Scientist: The target is the core-binding domain of the tyrosine recombinase XerC from Lactobacillus delbrueckii subsp. bulgaricus: MTLEEQFLSYLKNERSYSPKTVLAYQKDLAAAKKFWQENGGFPGWDQISRRDLEIYLLATGQKLASSTLSRKLSSLKSFYRFLT

The starting antibody Fv, numbered sequentially along each chain, is: VH: EVQLVESGGGLVQPGGSLRLSCAASGFTVSSSYMNWVRQAPGKGLEWVGEIYLFGLKSTTHYAESVKGRFTISRDDSKNSLYLQMNSLKTEDTAVYYCARENEAKVANPASGKLPDPWGQGTTVTVSS VL: DIVMTQTPLSLSVTPGQPASISCKSSQSLLNLLGDNDLNWVLQKPGQSPQRLIYEASNRVSGVPDRFSGSGSGTDFTLKISRVEAEDVGVYYCMQSYIYYTFGQGTKLEIK

Colleague: All structures and binding effects here are predicted from modelled interfaces, not measured.

Scientist: With H: and L: marking the antibody's heavy and light chains, and target residues unprefixed, what does H:Tyr33→Trp do?

Colleague: It is predicted to destabilize the complex greatly. In CDR-H1, the tyrosine lies against Arg51 and Ile55 and hydrogen-bonds to Asp52. Tryptophan lacks the hydroxyl and may be too bulky, but the mutant cannot be placed reliably enough to tell. The tyrosine stays.

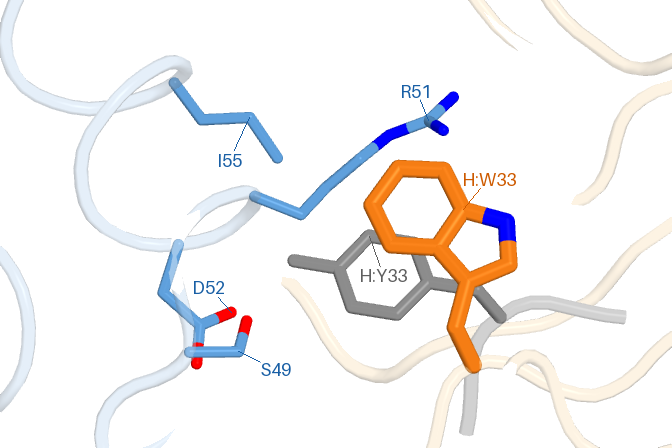
H:Tyr33→Trp near Arg51, Asp52 and Ile55, with the old side chain gray, the new one orange and target residues blue. Throughout, dashed lines are the polar contacts of just the one model drawn; the text goes by what most predictions agree on, which may be fewer bonds.

Scientist: What about H:Tyr52→Arg/H:Val106→Leu?

Colleague: The pair is predicted to stabilize the complex greatly, making this the best design so far. In CDR-H3, leucine keeps valine's backbone hydrogen bond with Ile48 and its packing against Ile48, Ser49, Arg50, Leu53 and Tyr80, perhaps filling that space better. In CDR-H2, arginine gives up tyrosine's contact with Ile55 and sits near the similarly positive Arg51. These contacts hardly explain so large a gain, and neither substitution can be credited alone.

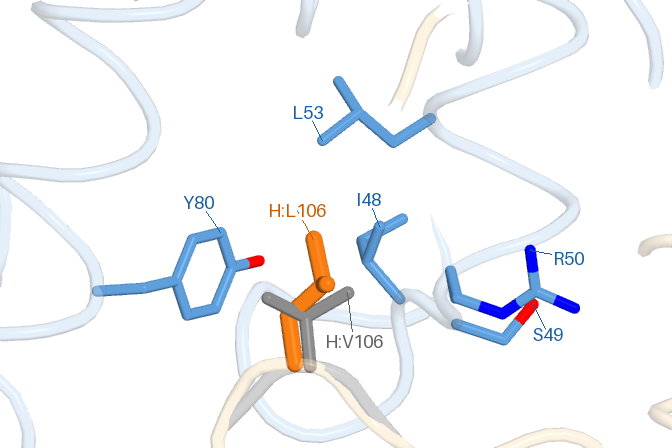
H:Val106→Leu among Ile48, Ser49, Arg50, Leu53 and Tyr80.

Scientist: How does H:Lys105→Thr fare on that background?

Colleague: A large destabilization is predicted, so lysine stays. This CDR-H3 residue rests on Gln47 and Ser49 and hydrogen-bonds to the Gln47 backbone. Short, branched threonine may lack the reach or distort the loop, though the mutant's pose is too uncertain to say.

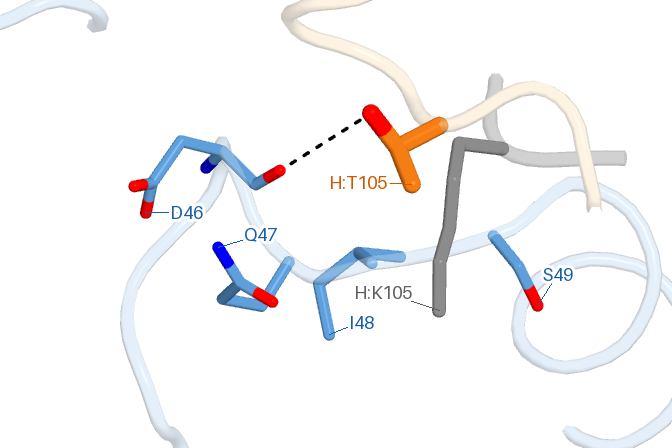
H:Lys105→Thr beside Asp46, Gln47, Ile48 and Ser49.

Scientist: And H:Lys105→Ser/H:Leu106→Tyr?

Colleague: That is predicted to destabilize the complex severely and is dropped. Serine only grazes the target, while tyrosine loses the Ile48 backbone bond and lies against Trp45, Asp46, Tyr80 and Leu83. The antibody shifts, and H:Ala104 loses its backbone bond with Arg50. The loop seems to slip out of register, which new CDR-H2 contacts do not offset.

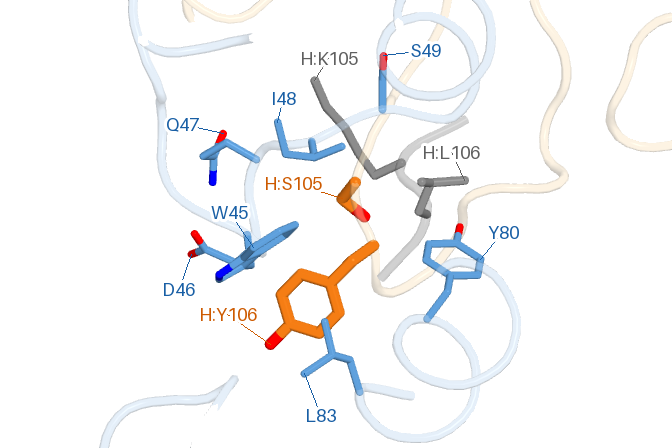
H:Lys105→Ser/H:Leu106→Tyr with Trp45, Asp46, Gln47, Ile48, Tyr80 and Leu83.

Scientist: What happens with L:Glu55→Trp?

Colleague: Predicted stability is about the same, and glutamate is retained. In CDR-L2, it forms a salt bridge with Arg50. Tryptophan keeps only the packing, but an aromatic face can suit arginine. That, or new contacts such as a hydrogen bond from L:Tyr100 to Arg51, may compensate.

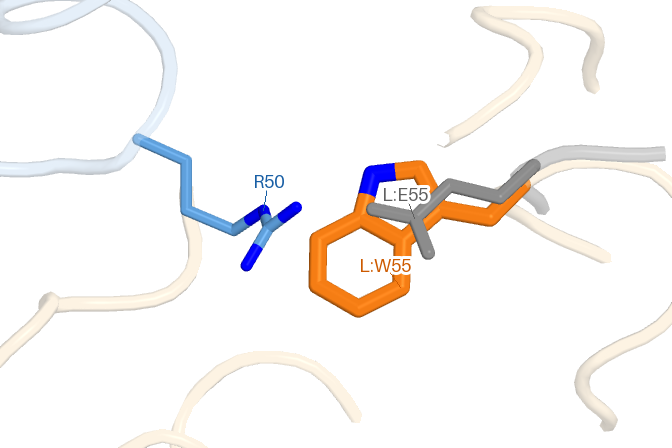
L:Glu55→Trp next to Arg50.

Scientist: What does H:Leu106→Tyr do by itself?

Colleague: Even alone, it is predicted to destabilize the complex greatly, so leucine remains. Tyrosine holds the Ile48 backbone bond but stops packing against Ile48 and Ser49, and the bonds from H:Ala104 to Arg50 and H:Lys105 to Gln47 disappear. The rigid ring probably fits poorly and disturbs its neighbours.

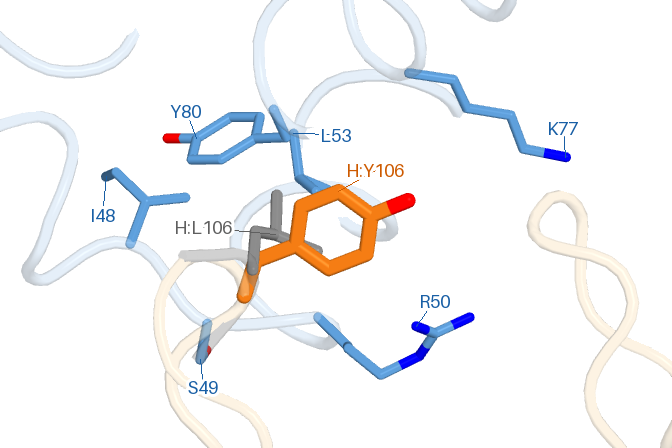
H:Leu106→Tyr among Ile48, Ser49, Arg50, Leu53 and Tyr80.

Scientist: How about L:Tyr97→Leu?

Colleague: It is predicted to be neutral and is not kept. Either side chain at this CDR-L3 position merely brushes Glu54, so there seems little to gain or lose.

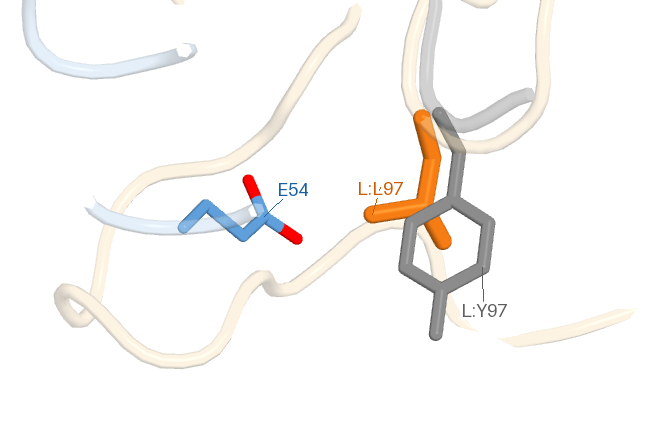
L:Tyr97→Leu near Glu54.

Scientist: And the combination H:Leu106→Val/L:Tyr97→Leu?

Colleague: The complex is predicted to be about as stable as with the best design so far, which stands. Valine makes the same backbone bond and touches the same residues as H:Leu106, while L:Leu97 stays peripheral. Since the light-chain substitution is neutral alone, valine and leucine look nearly interchangeable at H:106 in this background.

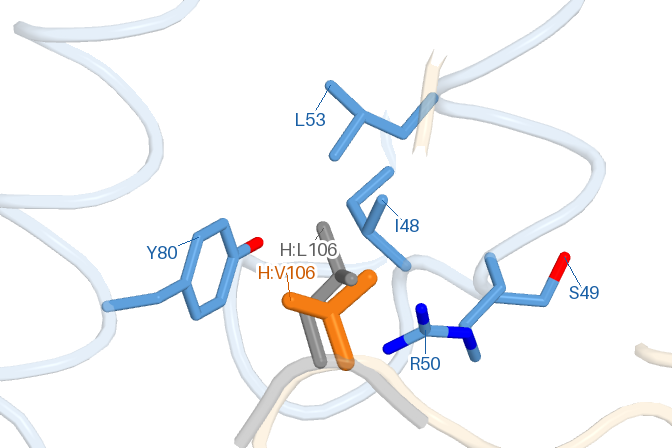
H:Leu106→Val with Ile48, Ser49, Arg50, Leu53 and Tyr80.

Scientist: What comes of H:Ala107→Ser?

Colleague: No real change in stability is predicted, so alanine stays. It touches Asp46 and Tyr80 from CDR-H3, whereas serine keeps Tyr80 and hydrogen-bonds to the Asp46 backbone. Meanwhile H:Lys105 loses its bond to Gln47, so the loop may simply trade one polar contact for another.

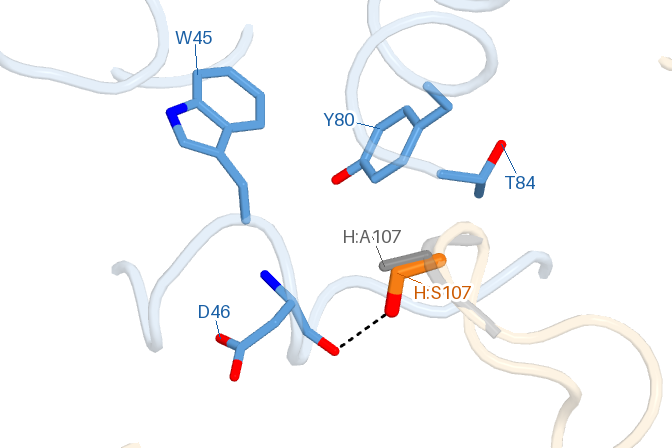
H:Ala107→Ser near Trp45, Asp46, Tyr80 and Thr84.

Scientist: What about H:Tyr33→Gln/H:Leu106→Met?

Colleague: Predicted stability holds level, and neither is adopted. Glutamine loses the tyrosine's hold on Arg51, Asp52 and Ile55, and the salt bridges from H:Glu50 and H:Glu101 to Arg51 go too. Flexible methionine preserves the Ile48 bond and most of leucine's packing, and new CDR-H2 contacts may make up the rest. With H:Tyr33 dispensable here, tryptophan's penalty more likely reflects bulk than the missing hydroxyl.

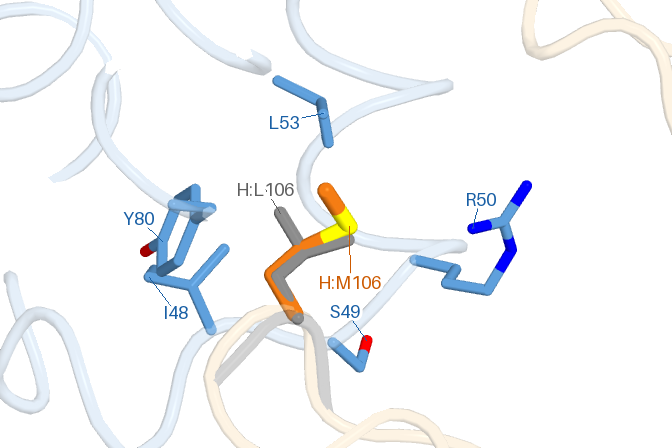
H:Leu106→Met among Ile48, Ser49, Arg50, Leu53 and Tyr80.

Scientist: How does H:Lys105→Leu/L:Glu55→Pro turn out?

Colleague: This mutant is predicted to destabilize the complex sharply and is discarded. No trustworthy pose emerges. Leucine has no side-chain donor for Gln47, and proline removes a charge partner of Arg50 while constraining the backbone, so either or both could be responsible.

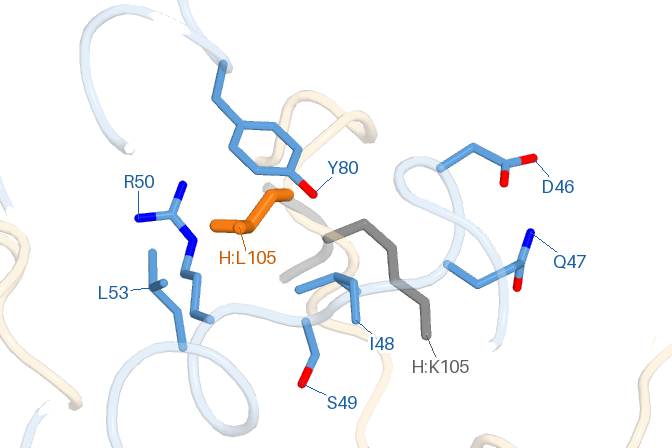
H:Lys105→Leu near Asp46, Gln47, Ile48 and Ser49.

Scientist: And H:Ala104→Tyr/L:Asn31→Tyr?

Colleague: Together they are predicted to destabilize the complex, so both are left out. H:Tyr104 keeps the backbone bond with Arg50 and adds packing there. In CDR-L1, where asparagine touches Glu54, L:Tyr31 also reaches Leu57 and bonds to the backbone of Leu53 and Glu54. However, H:Leu106 loses its packing against Ile48, and H:Glu103 against Arg51. The rings may win local contacts at the expense of how CDR-H3 sits.

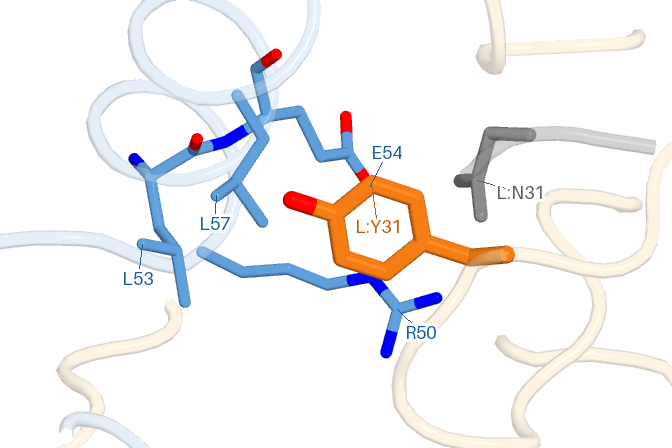
L:Asn31→Tyr beside Arg50, Leu53, Glu54 and Leu57.

Scientist: What does L:Tyr100→Arg do?

Colleague: It is predicted to stabilize the complex slightly and joins the best design so far. The CDR-L3 tyrosine has no lasting contact with the target, and arginine lands near Arg51, where repulsion would be expected. The contacts do not explain this small gain.

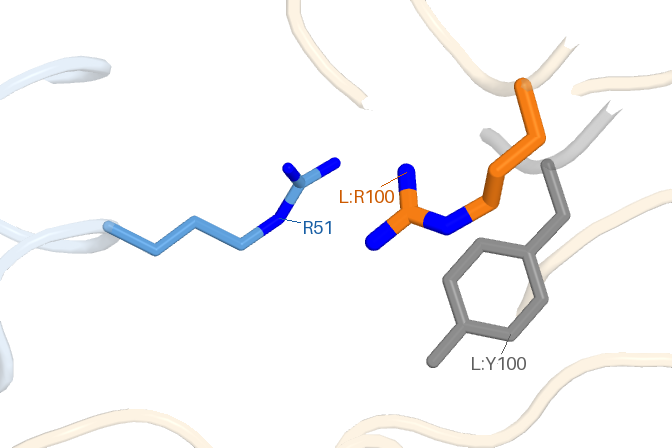
L:Tyr100→Arg near Arg51.

Scientist: What follows from H:Lys57→Ser?

Colleague: Stability is predicted to be essentially unchanged, and lysine stays. It only skims Gly40 from CDR-H2, whereas serine sits against Asn39 and hydrogen-bonds to its backbone. Such bonds on a target loop may do little more than replace bonds to water.

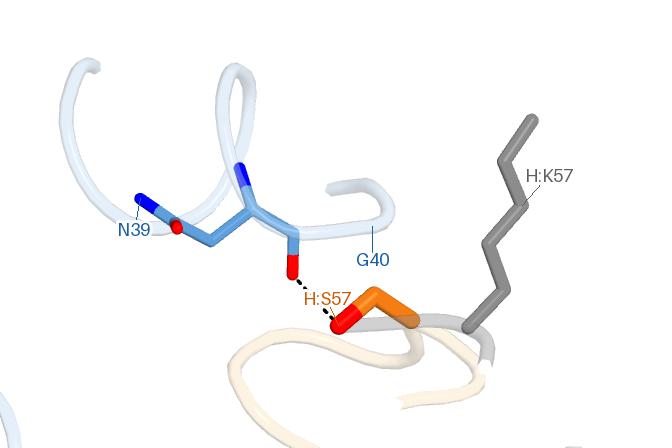
H:Lys57→Ser beside Asn39 and Gly40.

Scientist: And H:Val29→Phe?

Colleague: The prediction is neutral, so valine remains. Neither residue at this CDR-H1 position engages the target consistently. Contacts appear elsewhere, from H:Ser31 to Gln47 and from H:Leu53 to Asn39 and Gly40, without a net benefit.

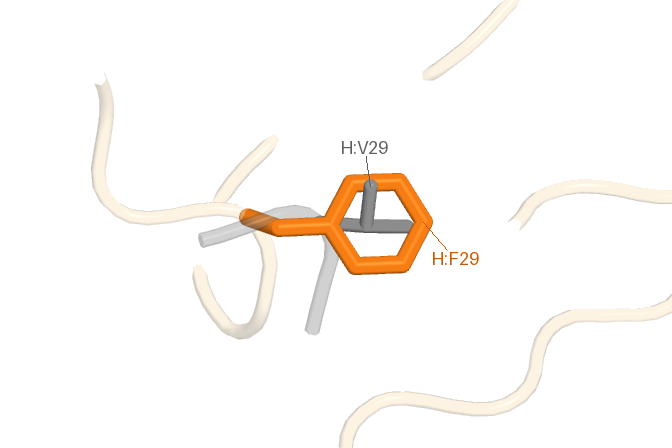
H:Val29→Phe, with the old binder laid onto the new pose and no target residue close enough to draw.

Scientist: How about H:Glu103→Thr?

Colleague: This substitution is predicted to stabilize the complex and is carried into the best design so far. The CDR-H3 glutamate leans on Arg51 without forming a salt bridge. Threonine keeps that contact, adds Ser49 and hydrogen-bonds to the Arg51 backbone, while L:Asn31 and L:Leu33 gain contacts with Glu54. A short polar side chain seems better matched to backbone lying so close.

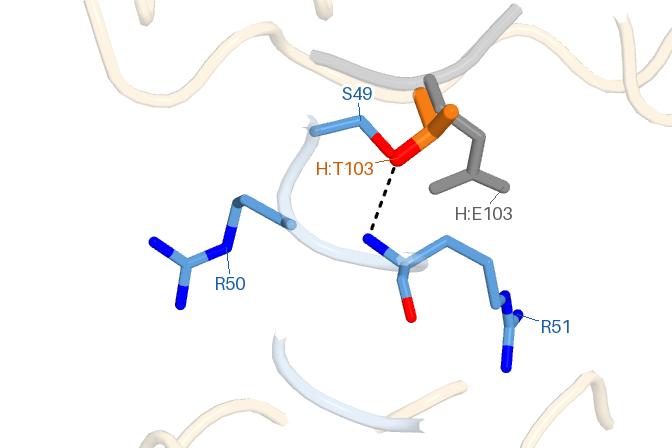
H:Glu103→Thr with Ser49, Arg50 and Arg51.

Scientist: What happens with the reversion H:Arg52→Tyr?

Colleague: It is predicted neither to stabilize nor to destabilize the complex appreciably, so arginine stays. In this background both residues rest against Ile55. With tyrosine, H:Phe54 gains backbone bonds with Gly40 and Gly41, while light-chain contacts with Glu54 are lost. Each half of H:Tyr52→Arg/H:Val106→Leu can thus be reversed with little effect, albeit in different backgrounds, leaving that pair's gain unassigned.

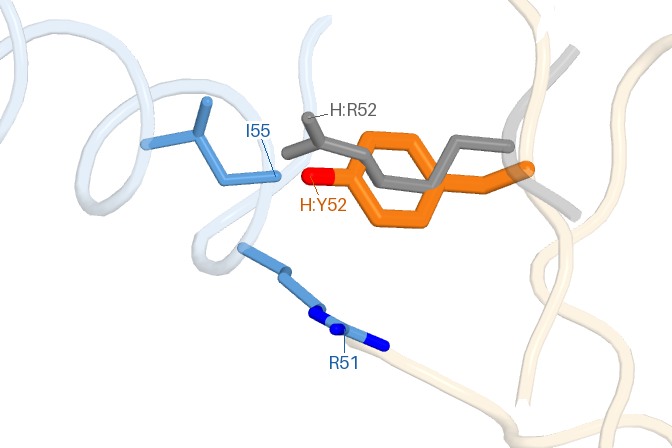
H:Arg52→Tyr near Arg51 and Ile55.

Scientist: And H:Glu101→Gln?

Colleague: Little change in stability is predicted, and glutamate is kept. Its salt bridge from CDR-H3 to Arg51 vanishes, and glutamine finds no regular partner. The bridge may barely repay the cost of taking its charges out of water, or new CDR-H2 contacts with Trp36, Asn39 and Gly41 may compensate.

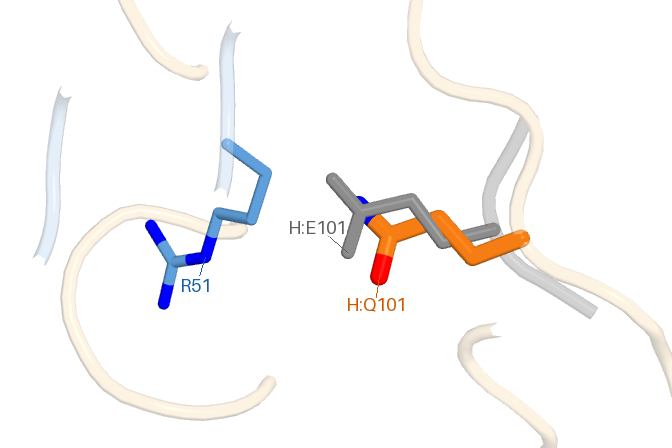
H:Glu101→Gln near Arg51.

Scientist: Which design is best overall?

Colleague: The one carrying H:Tyr52→Arg/H:Glu103→Thr/H:Val106→Leu/L:Tyr100→Arg. It is predicted to form a far more stable complex than the starting antibody, with a confidently modelled interface. Its sequence is: VH: EVQLVESGGGLVQPGGSLRLSCAASGFTVSSSYMNWVRQAPGKGLEWVGEIRLFGLKSTTHYAESVKGRFTISRDDSKNSLYLQMNSLKTEDTAVYYCARENTAKLANPASGKLPDPWGQGTTVTVSS VL: DIVMTQTPLSLSVTPGQPASISCKSSQSLLNLLGDNDLNWVLQKPGQSPQRLIYEASNRVSGVPDRFSGSGSGTDFTLKISRVEAEDVGVYYCMQSYIYRTFGQGTKLEIK

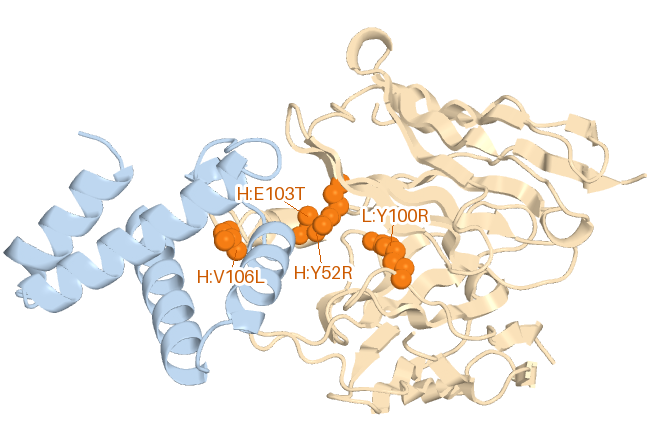
The whole final complex, with the target pale blue, the binder pale orange and side chains that differ from the start as orange spheres.

Scientist: So what does this target want from a binder?

Colleague: The predictions favor a CDR-H3 that follows the target's backbone from Gln47 to Arg51, with main-chain bonds from H:104 to Arg50 and from H:106 to Ile48. They favor a nonaromatic hydrophobic side chain at H:106, against Leu53 and Tyr80: leucine, with valine or methionine tolerated in the combinations tried. At H:103, small, polar threonine gives the clearest gain from a single substitution. Lysine is preferred at H:105, where every mutant replacing it fares far worse, though only threonine is tried alone. Its bond to the Gln47 backbone is unlikely to be the whole reason, since several neutral mutants lose it.

Around that core, the modelled interface has H:Tyr33 and H:Arg52 covering Ile55, CDR-L1 leucines meeting Leu53, Leu57, Leu58 and Leu69, and acidic residues facing Arg50 and Arg51, although individual salt bridges appear expendable. The predictions argue against tryptophan at H:33, tyrosine at H:106, and paired tyrosines at H:104 and L:31. Extra contacts at the rim bring little predicted benefit, so preserving the fit of CDR-H3 comes first.